Interviewer: What is the target, and where is its site?

Designer: It is a gluconate 2-dehydrogenase subunit 3 family protein from a Deltaproteobacteria bacterium. The site spans helices and adjoining loops, mixing nonpolar and charged side chains. Nothing here is measured: all structures and binding effects are a model's predictions.

Interviewer: The target sequence is: MFSEREKEILWGIMAPAMPGHPAQRAQFERALGEMAALLATADRSISLAVRLLLHLFDQSARLANWRMRPFARLSPKRQERYVVSWSRSRFYAKRMAIRSLMMLFMVHFYADPEVKSSLGFLERQSIPPWPEALR

The starting binder, a nanobody numbered sequentially along its chain, is: QVQLVESGGALVQPGGSLRLSCAASGFTVYFAEPRWYRQAPGKEREWVAGMQAVMGITSYEDSVKGRFTISRDDARNTVYLQMNSLKPEDTAVYYCNVRYRGDYWGQGTQVTVSS

Co-folded model of the target and the binder:
């Protein structure tokens, strides 16, 4: 149920924390679907709060750069720096908002059996083949 | 440029302790999945420990559970492997691996456990 803009905001937040490329987008889309399904069963106020947070986070980035660009239009490096700035902010509300959002997504991301298998360390016996993963 | 530099390997007696470090540059370890591997002489490289990005949930190979602890210091952008109760079987070159938009490896640090 996320809009395309909301998906791009979430992608910019989560992409550095997800392994792999390009399989990373498919795994992101699956986790996002699970997150959206959970929110659909939750109180509407929770779903609205999450969506509001995404848009406030996106627009607030305009104040952090002289070109007044929203978060979704920043380069990947600038997106990463902005996320880190919230996670390390002196303001509790910023730290908890970004960490809670990431945690909500990551619960679904790491619950995906395909993700667990590809990572090789979430299950006792699952280790990526060596050395092809090394190039 | 992504770069990983391991340090801390040494010769240590059985039962001793050692802390390996993996200093990262070119990315933020908070968003990465750090892992430790080791390779004993004449053997294949094997996974030792790993940590999830962001959430920081750890996992370990069975033979090191309870003795080794992977951790990260986001302020120093460094990953650690605390190794306690070392055994001769732990003798190996230890490699830091980080998955962050790709896989990156350090050059390794030698750990020798011997009387």
């Amino acid at each position: 149920m996320f809009s395309e803009r909301e998906k791009e905001i979430l992608w910019g937040i989560m992409a550095p924390a997800m392994p792999g490329h390009p399989a990373q987008r498919a795994q992101f889309e699956r986790a996002l679907g699970e997150m959206a399904a959970l929110l659909a069963t939750a109180d509407r106020s929770i779903s609205l709060a999450v969506r509001l947070l995404l848009h406030l986070f996106d627009q607030s980035a305009r104040l952090a750069n002289w070109r007044m660009r929203p978060f979704a239009r920043l380069s990947p490096k600038r997106q990463e720096r902005y996320v880190v700035s919230w996670s390390r902010s002196r303001f509790y509300a910023k730290r908890m908002a970004i960490r809670s959002l990431m945690m909500l997504f990551m619960v679904h991301f790491y619950a995906d059996p395909e993700v667990k298998s590809s990572l090789g360390f979430l299950e006792r016996q699952s280790i990526p083949p060596w050395p092809e993963a090394l190039r | 440029q992504v770069q990983l530099v391991e340090s801390g390997g040494a010769l240590v007696q059985p039962g001793g302790s050692l802390r390996l470090s993996c200093a990262a540059s070119g990315f933020t370890v908070y968003f990465a999945e750090p892992r430790w591997y080791r390779q004993a002489p004449g053997k294949e490289r094997e996974w030792v420990a790993g940590m999830q990005a962001v959430m920081g949930i750890t996992s370990y190979e069975d033979s090191v559970k309870g003795r080794f602890t992977i951790s990260r210091d986001d302020a120093r952008n460094t990953v650690y492997l605390q190794m306690n109760s070392l055994k001769p079987e732990d003798t190996a070159v230890y490699y830091c691996n980080v998955r962050y938009r790709g896989d990156y490896w350090g050059q390794g640090t030698q750990v020798t456990v011997s009387s």

Each step edits the template, the best design so far. What comes of leucine in place of Gly50, with methionine in place of Arg101?

Designer: Gly50, in CDR2, grazes target Phe121, while Arg101, in CDR3, brushes target Pro16 and Pro76. The pair is predicted to be neutral, so the template stays. No reliable pose emerges to explain why.

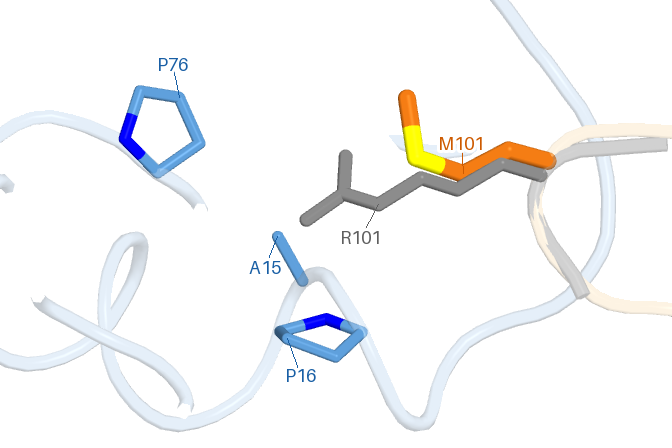
Methionine (orange) in place of Arg101 (gray), overlaid on the earlier pose, with target Ala15, Pro16 and Pro76 (blue). In every panel, a dashed line is a polar contact in that particular model; the text goes by what most predictions agree on, which may be fewer bonds.

Interviewer: And asparagine in place of Gln52, with arginine in place of Tyr100?

Designer: Gln52 rests against target Tyr110 and Phe121, and Tyr100 hydrogen-bonds to target Glu80. Predicted binding is weaker. The pose is uncertain, and either edit could be responsible.

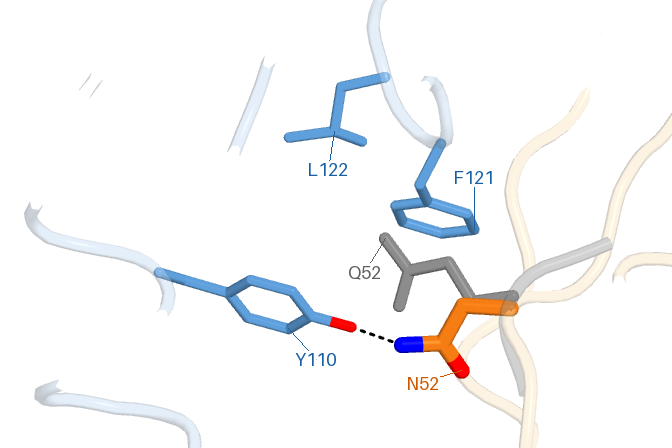
Asparagine in place of Gln52, with target Tyr110, Phe121 and Leu122.

Interviewer: What about isoleucine in place of Tyr100, alone?

Designer: This again replaces the partner of target Glu80, and it is predicted to be deleterious. The new contacts are unclear. Isoleucine's side chain cannot hydrogen-bond and arginine's has a different geometry, so tyrosine's ring may position its hydroxyl particularly well.

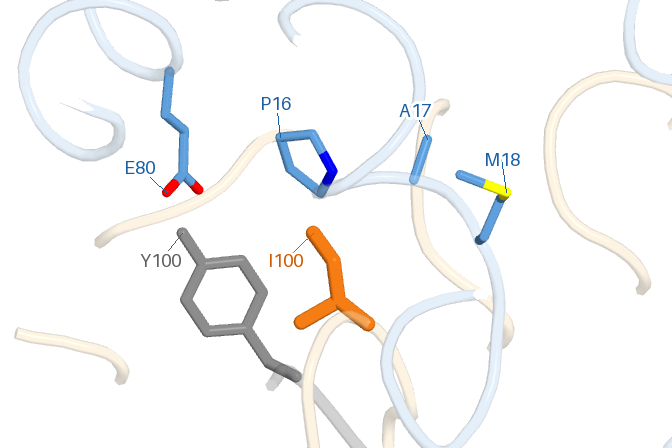
Isoleucine in place of Tyr100, with target Pro16, Ala17, Met18 and Glu80.

Interviewer: How about leucine in place of Phe31, with asparagine in place of Asp103?

Designer: Phe31, in CDR1, lies against target Pro16, Ala17, Glu80, Val83, Val84 and Met102. Asp103, in CDR3, has no lasting contact. Predicted binding is stronger, and both edits enter the template.

Leu31 keeps Pro16 and Glu80 as the pose shifts. Binder Glu33 now leans on target Tyr110, while binder Gln52 leaves target Phe121. A smaller nonpolar residue may let the binder settle better, but neither edit can take the credit alone.

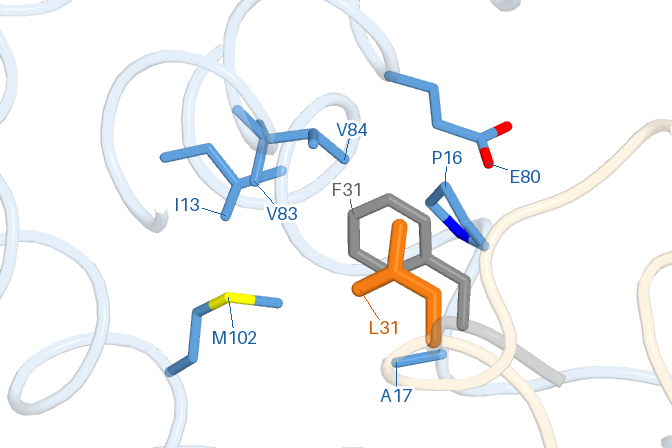
Leucine in place of Phe31, with target residues including Pro16, Glu80, Val84 and Met102.

Interviewer: Then glutamate in place of Leu31?

Designer: Leu31 touches target Pro16 and Glu80. The variant is far less likely to bind, by the model. It has no dependable pose, but putting a negative charge beside Glu80 plausibly causes repulsion.

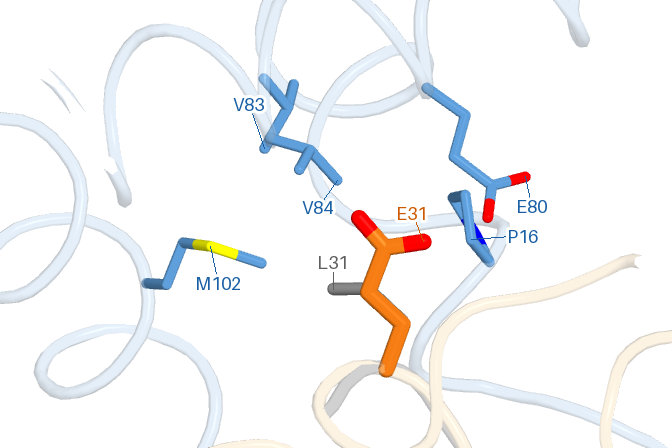
Glutamate in place of Leu31, overlaid on the earlier pose, with target residues including Pro16 and Glu80.

Interviewer: What does valine in place of Arg101 do?

Designer: In the current template, Arg101 forms a salt bridge with target Glu80. Predicted binding is much weaker. The pose is unresolved, but valine cannot make that bridge. The starting design lacks the bridge, which may be why methionine is tolerated there, alongside its companion edit.

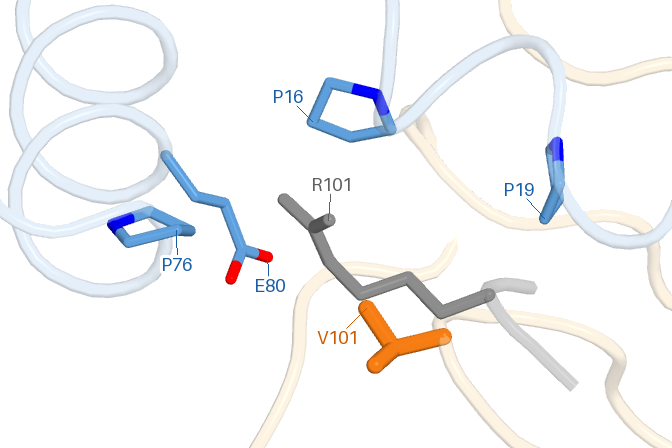
Valine in place of Arg101, with target Pro16, Pro19, Pro76 and Glu80.

Interviewer: And leucine in place of Met55?

Designer: Met55, in CDR2, sits on target Met106 and Val107. The edit is predicted to be beneficial and is carried forward. Leu55 keeps both contacts and adds target Met103. Its branched, less flexible side chain probably fits this nonpolar helix face more snugly.

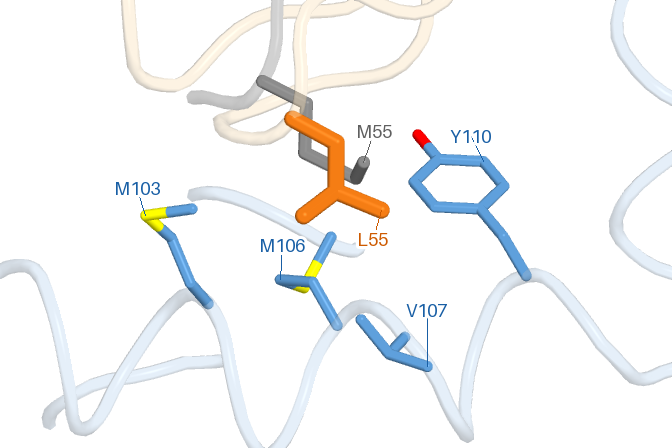
Leucine in place of Met55, with target Met103, Met106, Val107 and Tyr110.

Interviewer: What about aspartate in place of Leu55?

Designer: Leu55 covers target Met103, Met106 and Val107. With aspartate, predicted binding is far weaker. No trustworthy pose appears. Burying a carboxylate there would presumably strip away its water without supplying a polar partner.

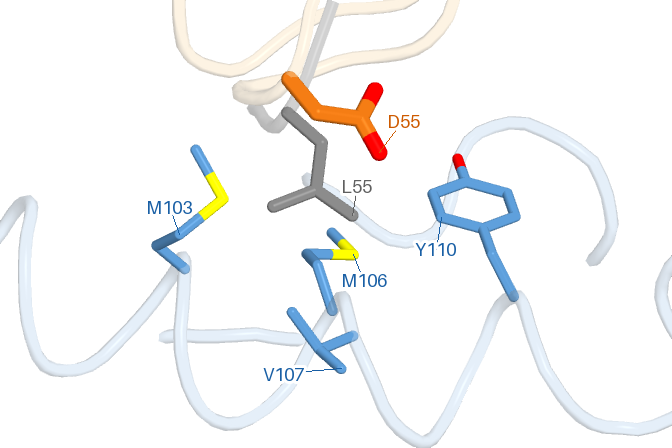
Aspartate in place of Leu55, with target Met103, Met106, Val107 and Tyr110.

Interviewer: How does glycine in place of Ala53 fare?

Designer: Ala53, in CDR2, hydrogen-bonds through its backbone to target Tyr110. The edit is predicted to be strongly deleterious, leaving the pose in doubt. Glycine retains the backbone groups, so the cost may come from a looser loop or the missing methyl group.

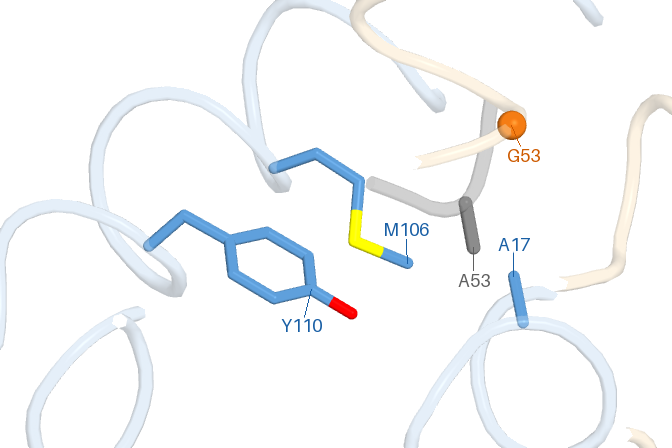
Glycine in place of Ala53, with target Ala17, Met106 and Tyr110.

Interviewer: And proline in place of Thr58?

Designer: Thr58, also in CDR2, makes no persistent contact with the target. The variant is more likely to bind, by the model, and becomes the template.

Pro58 makes none either, but binder Thr28 gains a hydrogen bond to target Arg88, and binder Arg99 meets target Ser118. Proline restricts the backbone and might steady the loop, though local contacts do not explain the gain.

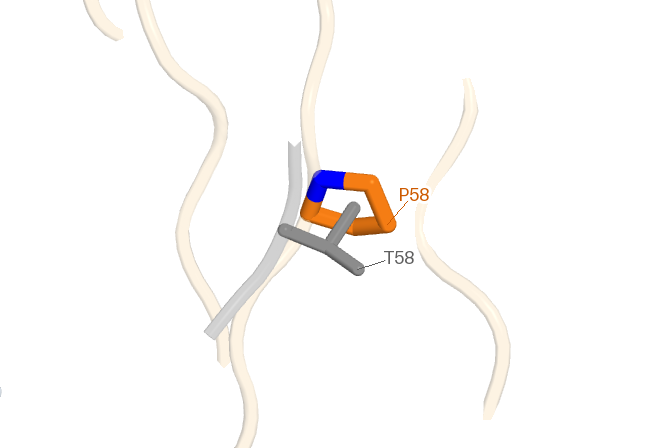
Proline in place of Thr58, with no target residue near enough to draw.

Interviewer: What happens with leucine in place of Ala53?

Designer: Ala53 now nestles against target Ala17 while keeping its backbone bond to target Tyr110. Predicted binding is much weaker. Without a firm pose, crowding is only an inference. Taken with glycine, it suggests a space suited to a methyl group and little more.

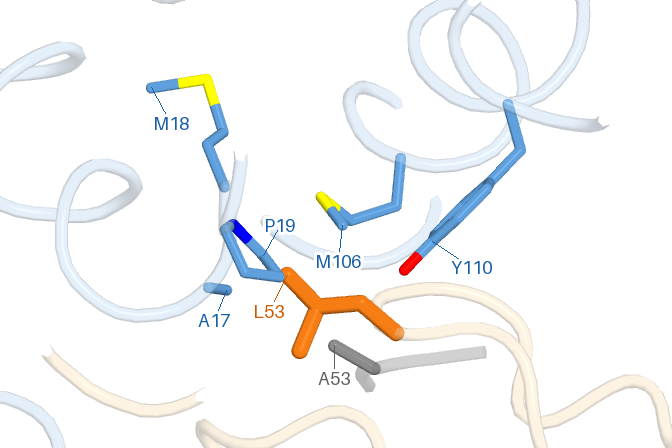
Leucine in place of Ala53, overlaid on the earlier pose, with target residues including Ala17, Met106 and Tyr110.

Interviewer: And leucine in place of Met51?

Designer: Met51, in CDR2, only skims target Leu119. This step is predicted to be neutral, and the template keeps methionine. Leucine's contact is just as faint, so probably neither adds much to the interface.

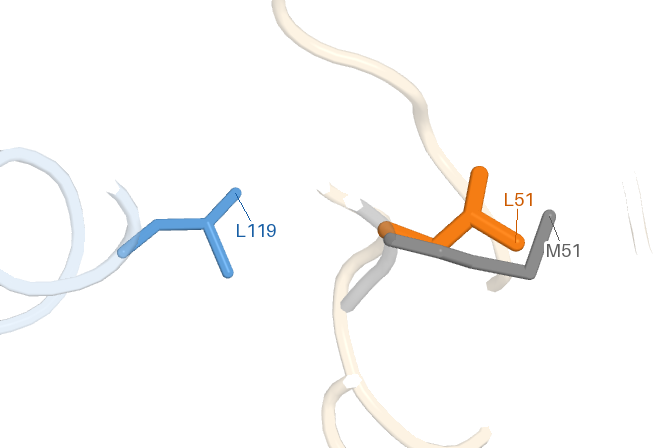
Leucine in place of Met51, with target Leu119.

Interviewer: What about alanine in place of Leu31?

Designer: Leu31 still rests on target Pro16 and Glu80. By the model, the alanine variant is far less likely to bind. Its placement is uncertain, but a methyl group is probably too short to fill leucine's space.

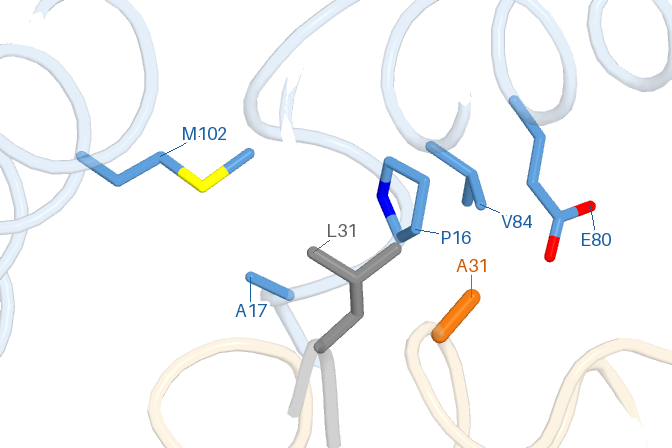
Alanine in place of Leu31, with target Pro16, Ala17, Glu80, Val84 and Met102.

Interviewer: And isoleucine in place of Leu31, with phenylalanine in place of Arg101?

Designer: Leu31 contacts target Pro16 and Glu80, and Arg101 pairs with that same glutamate. Together the edits are predicted to be strongly deleterious.

Ile31 keeps only Glu80, and Phe101 lies on Pro16 with no salt bridge. The pose shifts, bringing framework contacts with target Leu122 and Glu123, but binder Thr28 loses target Arg88, and binder Glu33 and Arg35 lose target Leu119. The missing bridge fits the valine result, though isoleucine's different branching could also matter.

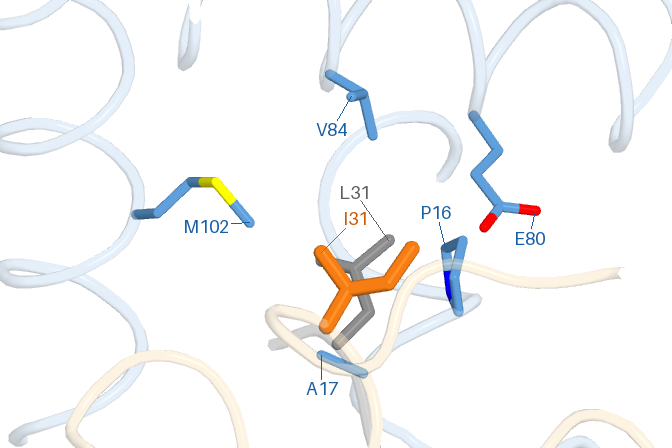
Isoleucine in place of Leu31, with target Pro16, Ala17, Glu80, Val84 and Met102.

Interviewer: How about phenylalanine in place of Leu55?

Designer: Leu55 lies across target Met103, Met106 and Val107. Predicted binding is far weaker. Phe55 keeps the methionines but loses Val107. Despite new contacts elsewhere, binder Val54 loses target Met103, binder Glu33 loses target Pro19, and binder Arg101 loses its salt bridge. The ring may be too bulky to fit without disturbing the other loops.

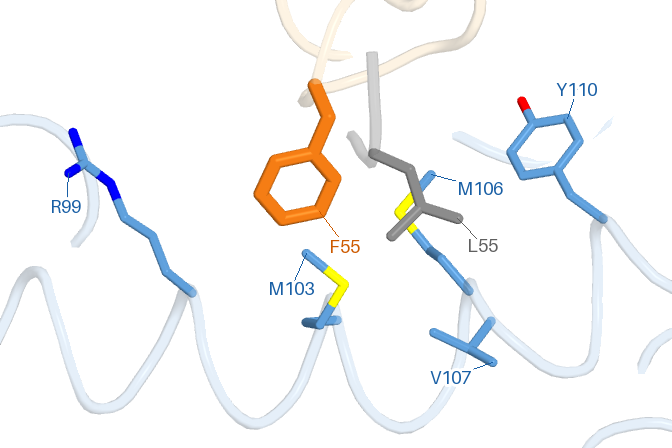
Phenylalanine in place of Leu55, with target residues including Met103, Met106 and Val107.

Interviewer: Which design is best overall?

Designer: The one with leucine in place of both Phe31 and Met55, proline in place of Thr58, and asparagine in place of Asp103. Its predicted binding is far stronger than the starting design's, and its interface is modelled with confidence.

Its sequence is: QVQLVESGGALVQPGGSLRLSCAASGFTVYLAEPRWYRQAPGKEREWVAGMQAVLGIPSYEDSVKGRFTISRDDARNTVYLQMNSLKPEDTAVYYCNVRYRGNYWGQGTQVTVSS

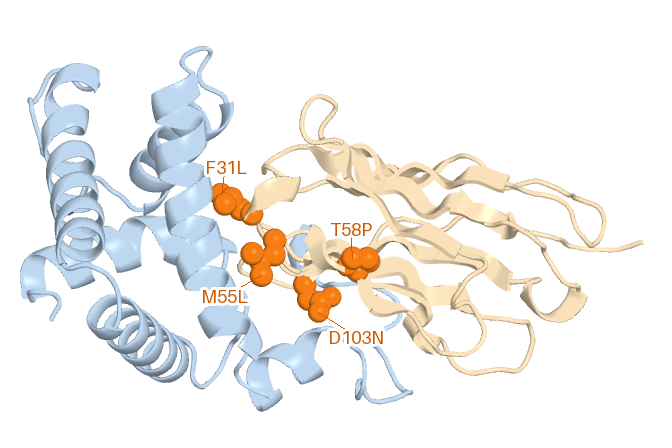
The final complex, with the target pale blue, the binder pale orange and side chains that differ from the start as orange spheres.

Interviewer: So what does this target want from a binder?

Designer: The predictions favor closely sized nonpolar side chains: leucine at binder position 55, beside Val54 on the target's methionine-rich helix, alanine at 53 against target Ala17 and Tyr110, and leucine at 31 against target Pro16 and Glu80.

They also favor polar partners for Glu80, namely a hydrogen bond from binder Tyr100 and a salt bridge from binder Arg101. Proline at 58 seems to help indirectly. Binder Thr28, Glu33, Arg35 and Arg99 add modelled hydrogen bonds to target Arg88, Tyr110, Leu119 and Ser118, respectively, though no step tests them.

In the binder, the predictions argue against negative charge at 31 or 55, alanine at 31, phenylalanine at 55, shrinking or enlarging Ala53, and nonpolar replacements for the residues that hold target Glu80.